# Designing a Minibinder Against a SufE Family Protein

The binder covers a mostly helical surface of a SufE family protein from unclassified Opitutaceae. This surface mixes charged and polar side chains with nonpolar patches, and short loops border it. All structures and binding outcomes described here are computed rather than measured.

Target sequence: MTVRDLQHQLIEDYGFIENRQERLGAIVDAARTQPTFSEDERNETHLVPGCTSRVWLIGEYTEGVCRFRSDCDSPMVRGLVALLCKSYDGVAPADAASTASAVLEELGVTRDLSPTRQNGLAAVRQRIAALARGWM

Starting binder, 75 residues: MRRRRRRREFLRKFEILLRIMERRRRRLRRRGEADSRAFDEAFDKFQDAFFLNIPKDEEAFEALFDEFMEAAKKQ

Backbone model:
Amino acid sequence: MTVRDLQHQLIEDYGFIENRQERLGAIVDAARTQPTFSEDERNETHLVPGCTSRVWLIGEYTEGVCRFRSDCDSPMVRGLVALLCKSYDGVAPADAASTASAVLEELGVTRDLSPTRQNGLAAVRQRIAALARGWM
Amino acid sequence: MRRRRRRREFLRKFEILLRIMERRRRRLRRRGEADSRAFDEAFDKFQDAFFLNIPKDEEAFEALFDEFMEAAKKQ
């Protein structure tokens, strides 16, 4: 699977919900079913710099593919970051490093965020790319 | 079913509020960056509180909105 394929699939999965706030609610709900990080996983190594909300990101590389998990105390930010991570889950490092997922923008959920939150999401994207470059 | 309908109703009401808020954010941005940042901080807290526990009735929604407006006014 490529980043392009994964974002297209996610855009289709949420795109049937026409109202943007209903769509965001569904994204937040989906993230509620994901396990939160343990206290050991909530450490300085996993913190994403540049986020005002504390966002933790764990990247793993096995058998030629990347996996990304995330956590955040803000339920809305957790939902958005989790969706972004799904765009990169199971892709080759070169793809994750070079391809920016447009999933959040295409679903229209970034336009209702403050500039501070938009900057935080951009920082998460940069961290994913940096981790992926390390596995190339 | 009844809970899902009310949830959708308040999500749609929140979207209308966002349009009002964007106009206010633009106006504050013209006045100065400090006013805009303070508004955005209050808004982020309101947005977090809203999605943590989406209001179940009109009173809960109005209470949450009133808290936001008081915080934004003090900024």
């Amino acid at each position: 699977m490529t980043v392009r394929d994964l974002q297209h699939q996610l855009i289709e999965d949420y795109g049937f919900i026409e109202n943007r706030q209903e769509r965001l609610g569904a994204i937040v709900d989906a993230a509620r079913t994901q396990p939160t990080f343990s206290e050991d996983e909530r450490n300085e190594t996993h913190l994403v710099p540049g986020c005002t909300s504390r966002v933790w990101l764990i990247g793993e590389y096995t058998e030629g593919v990347c996996r990304f998990r995330s956590d955040c105390d803000s339920p809305m930010v957790r939902g958005l970051v989790a969706l972004l991570c799904k765009s990169y889950d199971g892709v080759a490092p070169a793809d994750a490093a070079s391809t920016a997922s447009a999933v959040l923008e295409e679903l229209g959920v970034t336009r209702d965020l403050s500039p501070t939150r938009q900057n935080g999401l951009a920082a998460v994207r940069q961290r994913i790319a940096a981790l992926a470059r390390g596995w190339m | 079913m009844r809970r899902r309908r009310r949830r959708r109703e308040f999500l749609r009401k929140f979207e209308i509020l966002l349009r009002i808020m964007e106009r206010r954010r633009r106006r504050l941005r013209r006045r100065g960056e400090a006013d805009s940042r303070a508004f955005d901080e209050a808004f982020d807290k309101f947005q977090d509180a809203f999605f943590l526990n989406i209001p179940k009735d009109e009173e809960a929604f109005e209470a949450l909105f009133d808290e936001f407006m008081e915080a934004a006014k003090k900024q």

The binder's first helix lies along target Asn19 to Asp29 and reaches Asp112. Its second helix meets target Leu24, Gly25, Ser74 to Met76, Ser114 and Arg117. Every change is made in the binder, and each variant is compared with the reference, the best design so far.

## Variant 1

Changing arginine 8 to glutamate and glutamine 47 to glutamate leaves the design far behind in the prediction. In the reference, Arg8 on the first helix forms a salt bridge with target Glu22, and Gln47 on the second rests against target Met76. The variant cannot be placed confidently. Charge repulsion at position 8 or a partly buried charge at 47 could be responsible.

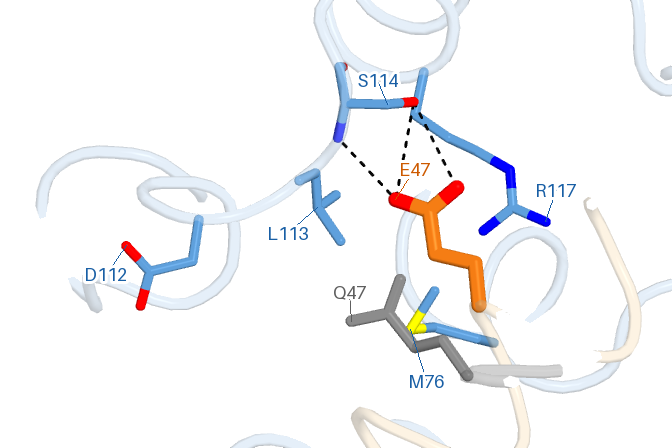
Glutamine 47 to glutamate near target Met76 and Arg117, with the old side chain gray, the new one orange and target residues blue. Here and below, any dashes link polar atoms that lie close in one sampled model; the text counts only contacts that most of the models share.

## Variant 2

With arginine 7 changed to histidine, predicted binding is essentially unchanged. The shorter, largely neutral histidine loses the salt bridge to target Asp29, and binder Arg8 and Arg12 lose theirs to target Glu22. Binder Gln47 gains a hydrogen bond to target Arg117. These ion pairs appear dispensable here, and the reference stays.

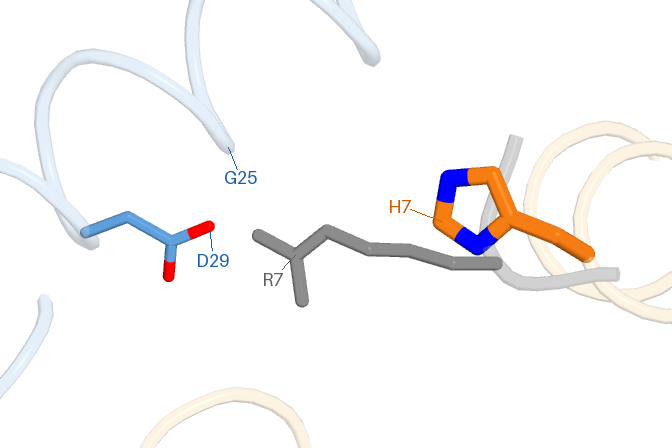
Arginine 7 to histidine, with target Gly25 and Asp29.

## Variant 3

Changing arginine 8 to tryptophan and glutamine 47 to glycine is expected to give a much weaker binder. No reliable arrangement of the complex emerges. Tryptophan puts a bulky ring beside target Glu22, while glycine removes the side chain that meets target Met76 and may loosen the helix.

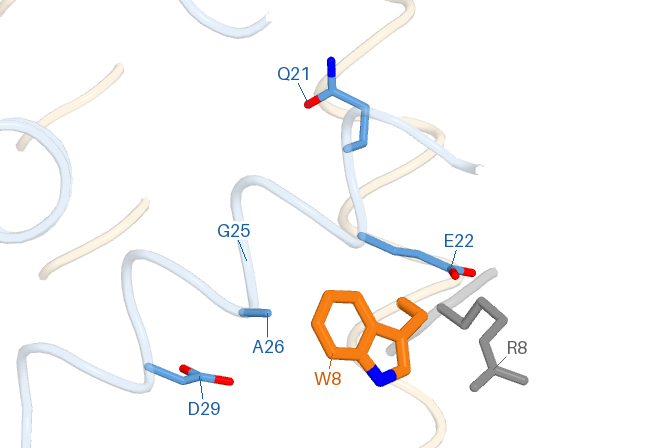
Arginine 8 to tryptophan, with target Gln21, Glu22 and Asp29.

## Variant 4

Glutamate 15 to aspartate, together with aspartate 40 to tyrosine, comes out level in the prediction. Binder Glu15 bonds to target Asn19 and Arg20, whereas the shorter Asp15 only grazes target Gln21. On the second helix, Tyr40 extends the contact with target Ser114 to Pro115. A gain may offset a loss, and neither change is kept.

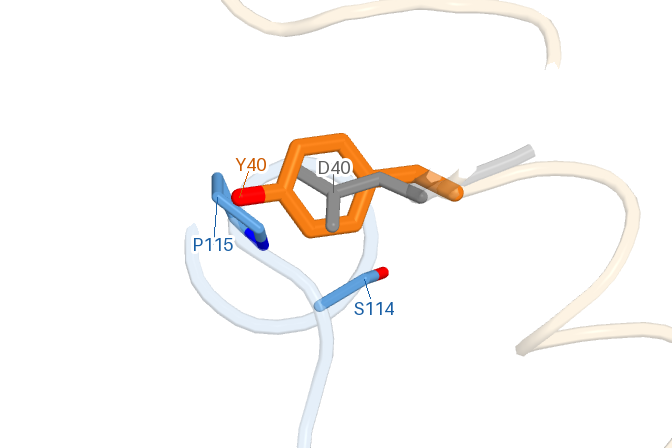
Aspartate 40 to tyrosine, with target Ser114 and Pro115.

## Variant 5

When arginine 27 changes to lysine and phenylalanine 51 to tryptophan, predicted binding is improved. Position 27 has no lasting target contact with either side chain. Trp51 keeps phenylalanine's contacts with target Leu24, Gly25 and Met76 and adds Gln21, though a backbone hydrogen bond to target Arg32 drops out. Glycine leaves room on a helix surface, which the larger ring plausibly fills, but its contribution is not isolated. Both changes enter the reference.

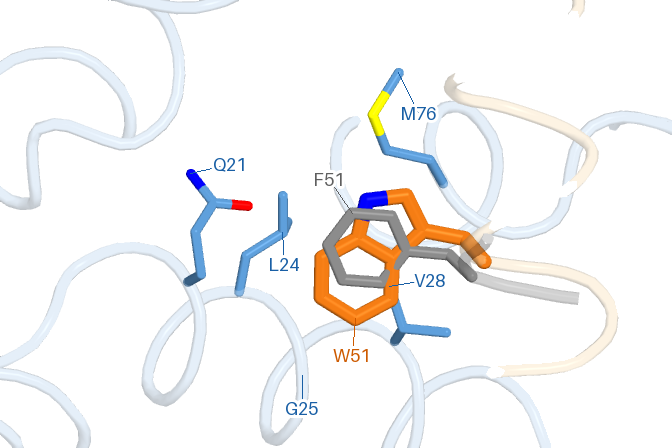
Phenylalanine 51 to tryptophan, with target Gln21, Leu24, Gly25 and Met76.

## Variant 6

Aspartate 40 to proline is predicted to destabilize the complex severely. Asp40 lies against target Ser114, but the variant finds no dependable binding position. Since tyrosine is tolerated here in variant 4, the likely problem is proline's backbone, which lacks the amide hydrogen a helix needs.

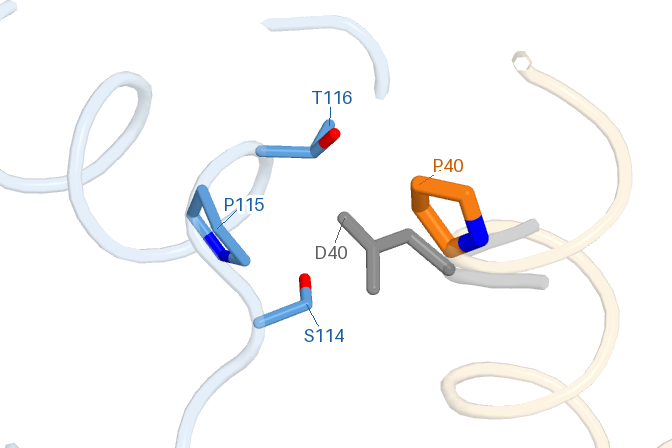
Aspartate 40 to proline, with target Ser114, Pro115 and Thr116.

## Variant 7

Changing aspartate 44 to asparagine and glutamine 47 to glutamate greatly reduces predicted binding. In the reference, Asp44 hydrogen-bonds to target Ser114 and lies against Arg117, while Gln47 donates a hydrogen bond to the backbone of target Asp112. The variant's placement is uncertain. Asparagine removes a negative charge beside the arginine, and charged glutamate cannot donate that bond, so either change could matter.

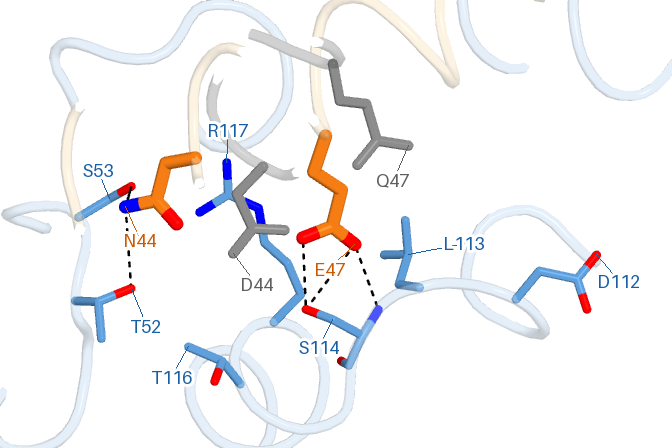
Aspartate 44 to asparagine and glutamine 47 to glutamate, with target Asp112, Ser114 and Arg117.

## Variant 8

Isoleucine 16 to glutamate, paired with leucine 52 to glutamate, comes out ahead in the prediction. Position 16 stays clear of the target, and Glu52 touches target Pro75 just as leucine does. The contacts do not explain the gain, although glutamates may suit exposed sites on this arginine-rich binder. Both changes are carried forward.

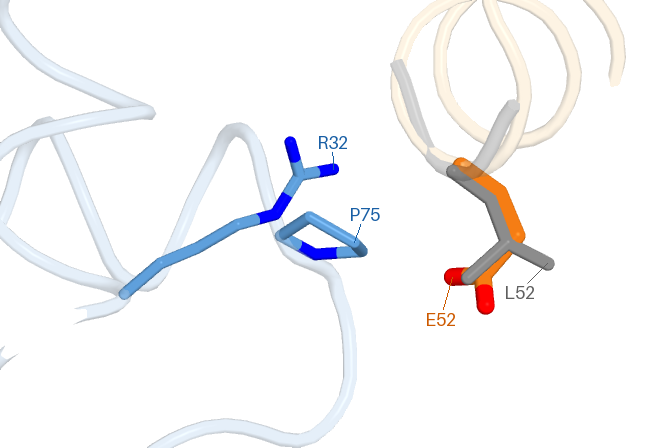
Leucine 52 to glutamate, with target Arg32 and Pro75.

## Variant 9

Phenylalanine 43 to glutamine is expected to give a weaker binder. Phe43, on the second helix, only brushes target Asp112 and Ser114. Glutamine adds a hydrogen bond to the Asp112 backbone, but binder Leu18 and Trp51 lose contact with target Gln21. The ring may support the packing of the binder's own helices.

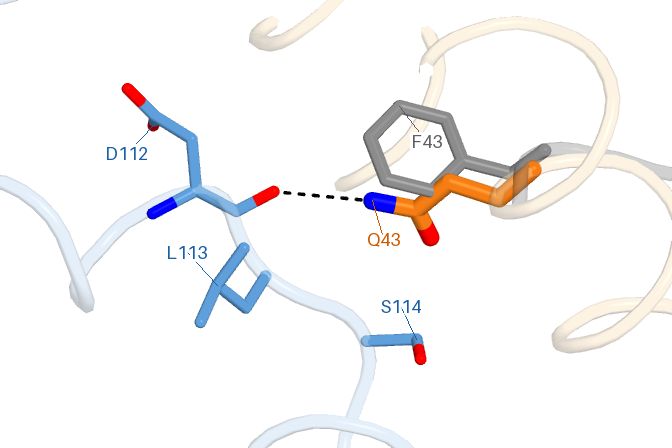
Phenylalanine 43 to glutamine, with target Asp112, Leu113 and Ser114.

## Variant 10

With leucine 11 changed to valine and glutamate 15 to phenylalanine, the design falls far behind in the prediction. Leu11 lies against target Gln21 and Glu22, whereas valine hardly reaches Gln21. Phe15 touches target Gln21, Leu24 and Asp112 but gives up the bonds to Asn19 and Arg20. Binder Phe14 and Leu18 also leave Gln21, suggesting a poorer fit along the first helix.

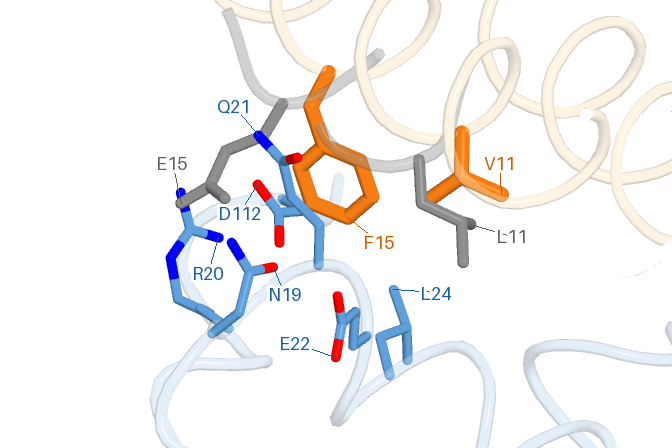
Leucine 11 to valine and glutamate 15 to phenylalanine, with target Asn19 through Glu22.

## Variant 11

Changing arginine 25 to histidine and tryptophan 51 to threonine is predicted to destabilize the complex greatly. Arg25 skims target Asp112 to Pro115, and histidine settles against Pro115. Thr51 retains target Val28 and Met76 but loses Gln21, Leu24 and Gly25. The small side chain probably leaves this patch underfilled, though position 25 may share the cost.

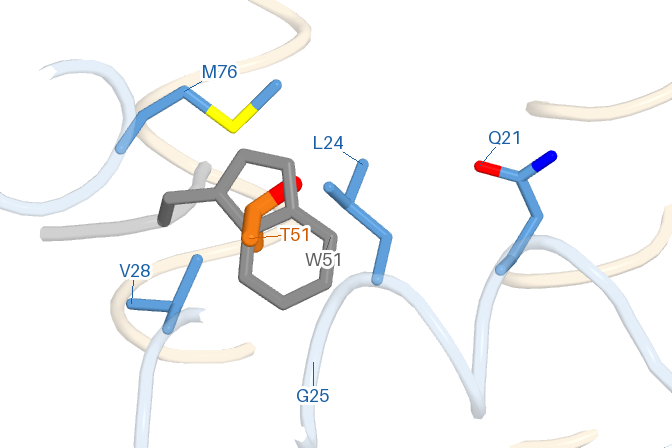
Tryptophan 51 to threonine, with target Leu24, Gly25, Val28 and Met76.

## Variant 12

Predicted binding is sharply reduced when arginine 12 changes to serine and aspartate 44 to threonine. Ser12 loses the salt bridge to target Glu22. Thr44 still hydrogen-bonds to target Ser114 but no longer meets Arg117. Because variant 2 loses the Arg12 bridge without penalty, position 44 is the likelier cause.

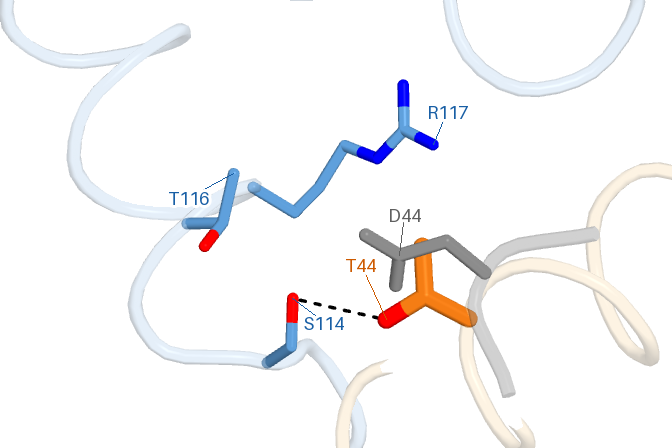
Aspartate 44 to threonine, with target Ser114, Thr116 and Arg117.

## Variant 13

Arginine 25 to isoleucine, combined with tryptophan 51 to phenylalanine, is expected to make a far weaker binder. Ile25 loses touch with the target, Phe51 gives up target Gln21 and Gly25, and the binder shifts position. This fits a preference for tryptophan, but here too the loss of Arg25 could contribute.

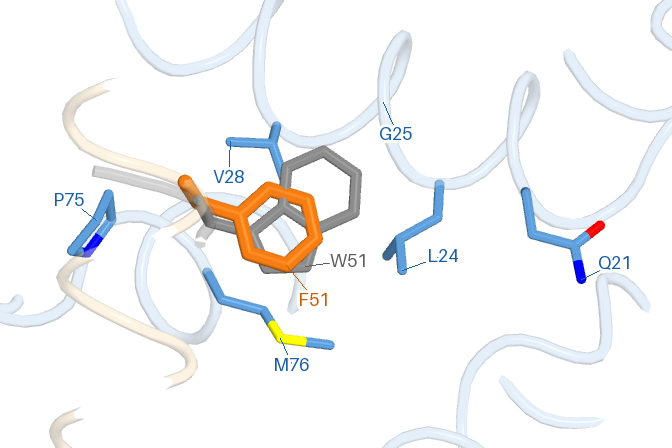
Tryptophan 51 to phenylalanine, with target Gln21, Leu24, Gly25 and Met76.

## Variant 14

Changing arginine 12 to glutamine and glutamate 15 to histidine comes out behind in the prediction. Gln12 trades the salt bridge with target Glu22 for a faint contact with Asn19. His15 still touches target Gln21 but loses the bonds to Asn19 and Arg20. As in variant 10, binder Phe14 and Leu18 leave Gln21, so a ring at position 15 may disturb its neighbors.

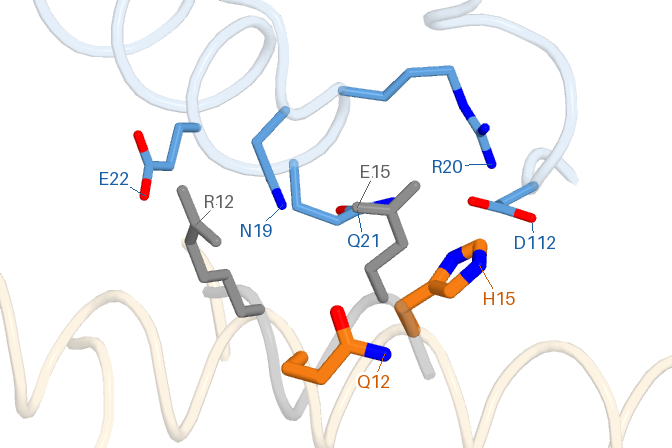
Arginine 12 to glutamine and glutamate 15 to histidine, with target Asn19 through Glu22.

## Variant 15

With leucine 18 changed to lysine and glutamine 47 to tryptophan, predicted binding is greatly reduced. Leu18 normally lies against target Gln21 and Asp112, and Gln47 against target Met76. The modelled variant has no well-defined position. Burying lysine's charge, crowding by tryptophan, or both could explain this.

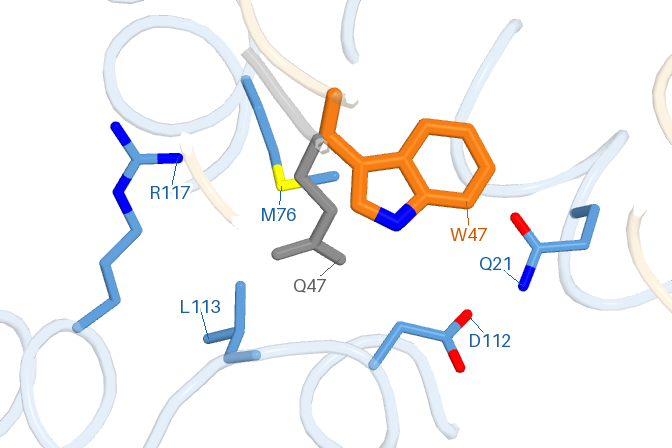
Glutamine 47 to tryptophan, with target Gln21, Met76, Asp112 and Arg117.

## Variant 16

Methionine 21 to leucine is predicted to stabilize the complex. Neither side chain makes a persistent target contact from this first-helix position, so the benefit is presumably indirect. Leucine is less flexible and may firm up the binder's fold. The change joins the reference.

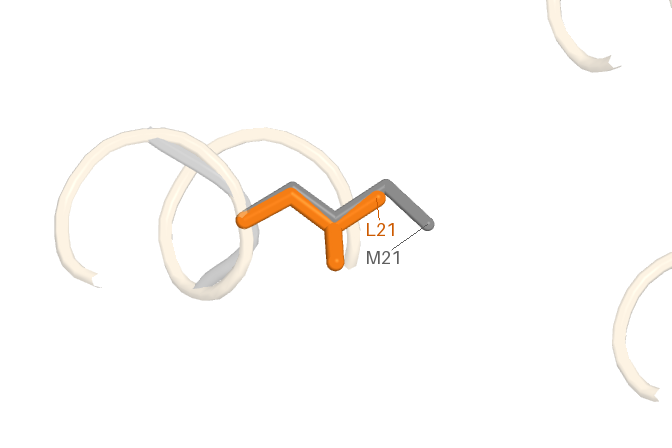
Methionine 21 to leucine, with no target residue close enough to draw.

## Variant 17

Phenylalanine 43 to glutamine, now alongside binder Leu21, comes out far behind in the prediction. Glutamine again replaces a glancing contact with a hydrogen bond to the backbone of target Asp112, and binder Asp40 bonds to target Thr116. These gains cannot explain the decline, which again suggests a structural role for the ring.

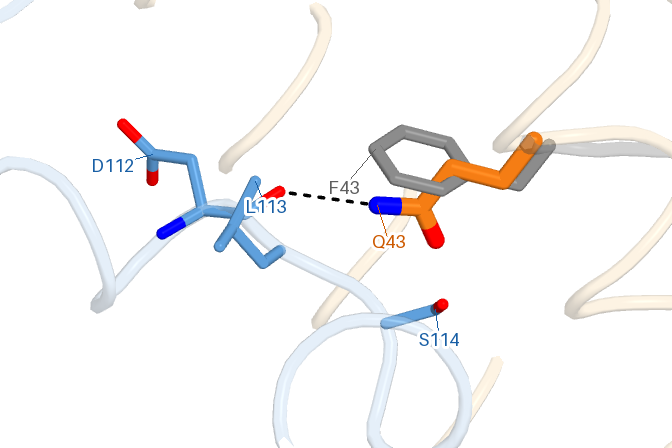
Phenylalanine 43 to glutamine, with target Asp112, Leu113 and Ser114.

## Variant 18

Changing leucine 28 to proline and asparagine 53 to aspartate is expected to give a much weaker binder. Neither position holds a target contact before or after, and 53 lies in a loop. Binder Arg8, Leu11 and Arg12 lose their packing against target Glu22, while binder Arg3 approaches the like-charged target Arg32. Proline may distort the first helix, although the aspartate cannot be ruled out.

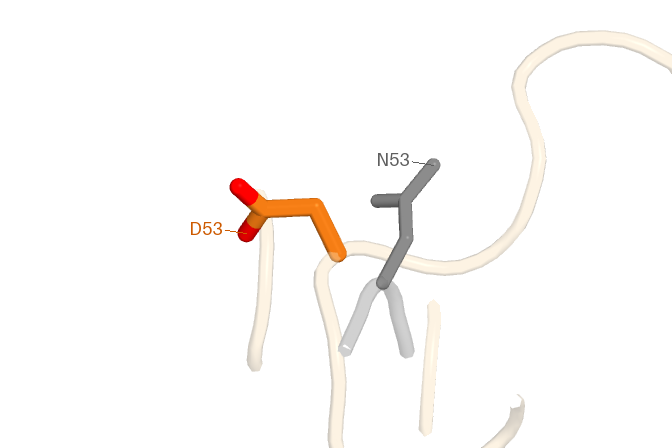
Asparagine 53 to aspartate, with no target residue close enough to draw.

## The Final Design

Variant 16 is the best design, with a confidently modelled interface, and it comes out far ahead of the start in the prediction. It carries isoleucine 16 to glutamate, methionine 21 to leucine, arginine 27 to lysine, phenylalanine 51 to tryptophan and leucine 52 to glutamate.

Final sequence: MRRRRRRREFLRKFEELLRILERRRRKLRRRGEADSRAFDEAFDKFQDAFWENIPKDEEAFEALFDEFMEAAKKQ

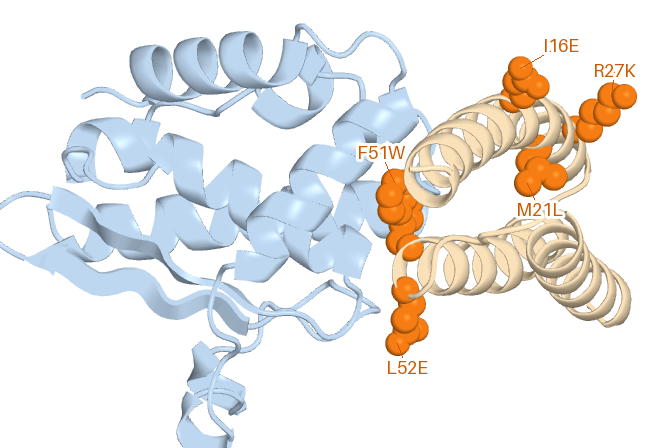
The final complex, with the target pale blue, the binder pale orange and the changed side chains as orange spheres.

## What This Target Wants

The predictions favor a large aromatic side chain at binder position 51, with tryptophan covering target Gln21, Leu24, Gly25, Val28 and Met76. On the same helix, they favor Gln47 against target Met76, and Asp44 beside target Ser114 and Arg117. Binder Asp48 bonds to target Ser74 and Arg117 but is never varied.

On the first helix, the favored pattern places nonpolar Leu11, Phe14 and Leu18 around target Gln21, with an acidic residue at 15 near target Asn19 and Arg20. Binder Arg8 and Arg12 complement target Glu22, though their salt bridges seem less critical. Most of these preferences rest on paired changes and remain tentative.

Single changes support binder Leu21 and Phe43, despite little or no target contact. The predictions argue against proline in the helices, smaller side chains at 51, rings at 15, and giving up Phe43 for an extra hydrogen bond.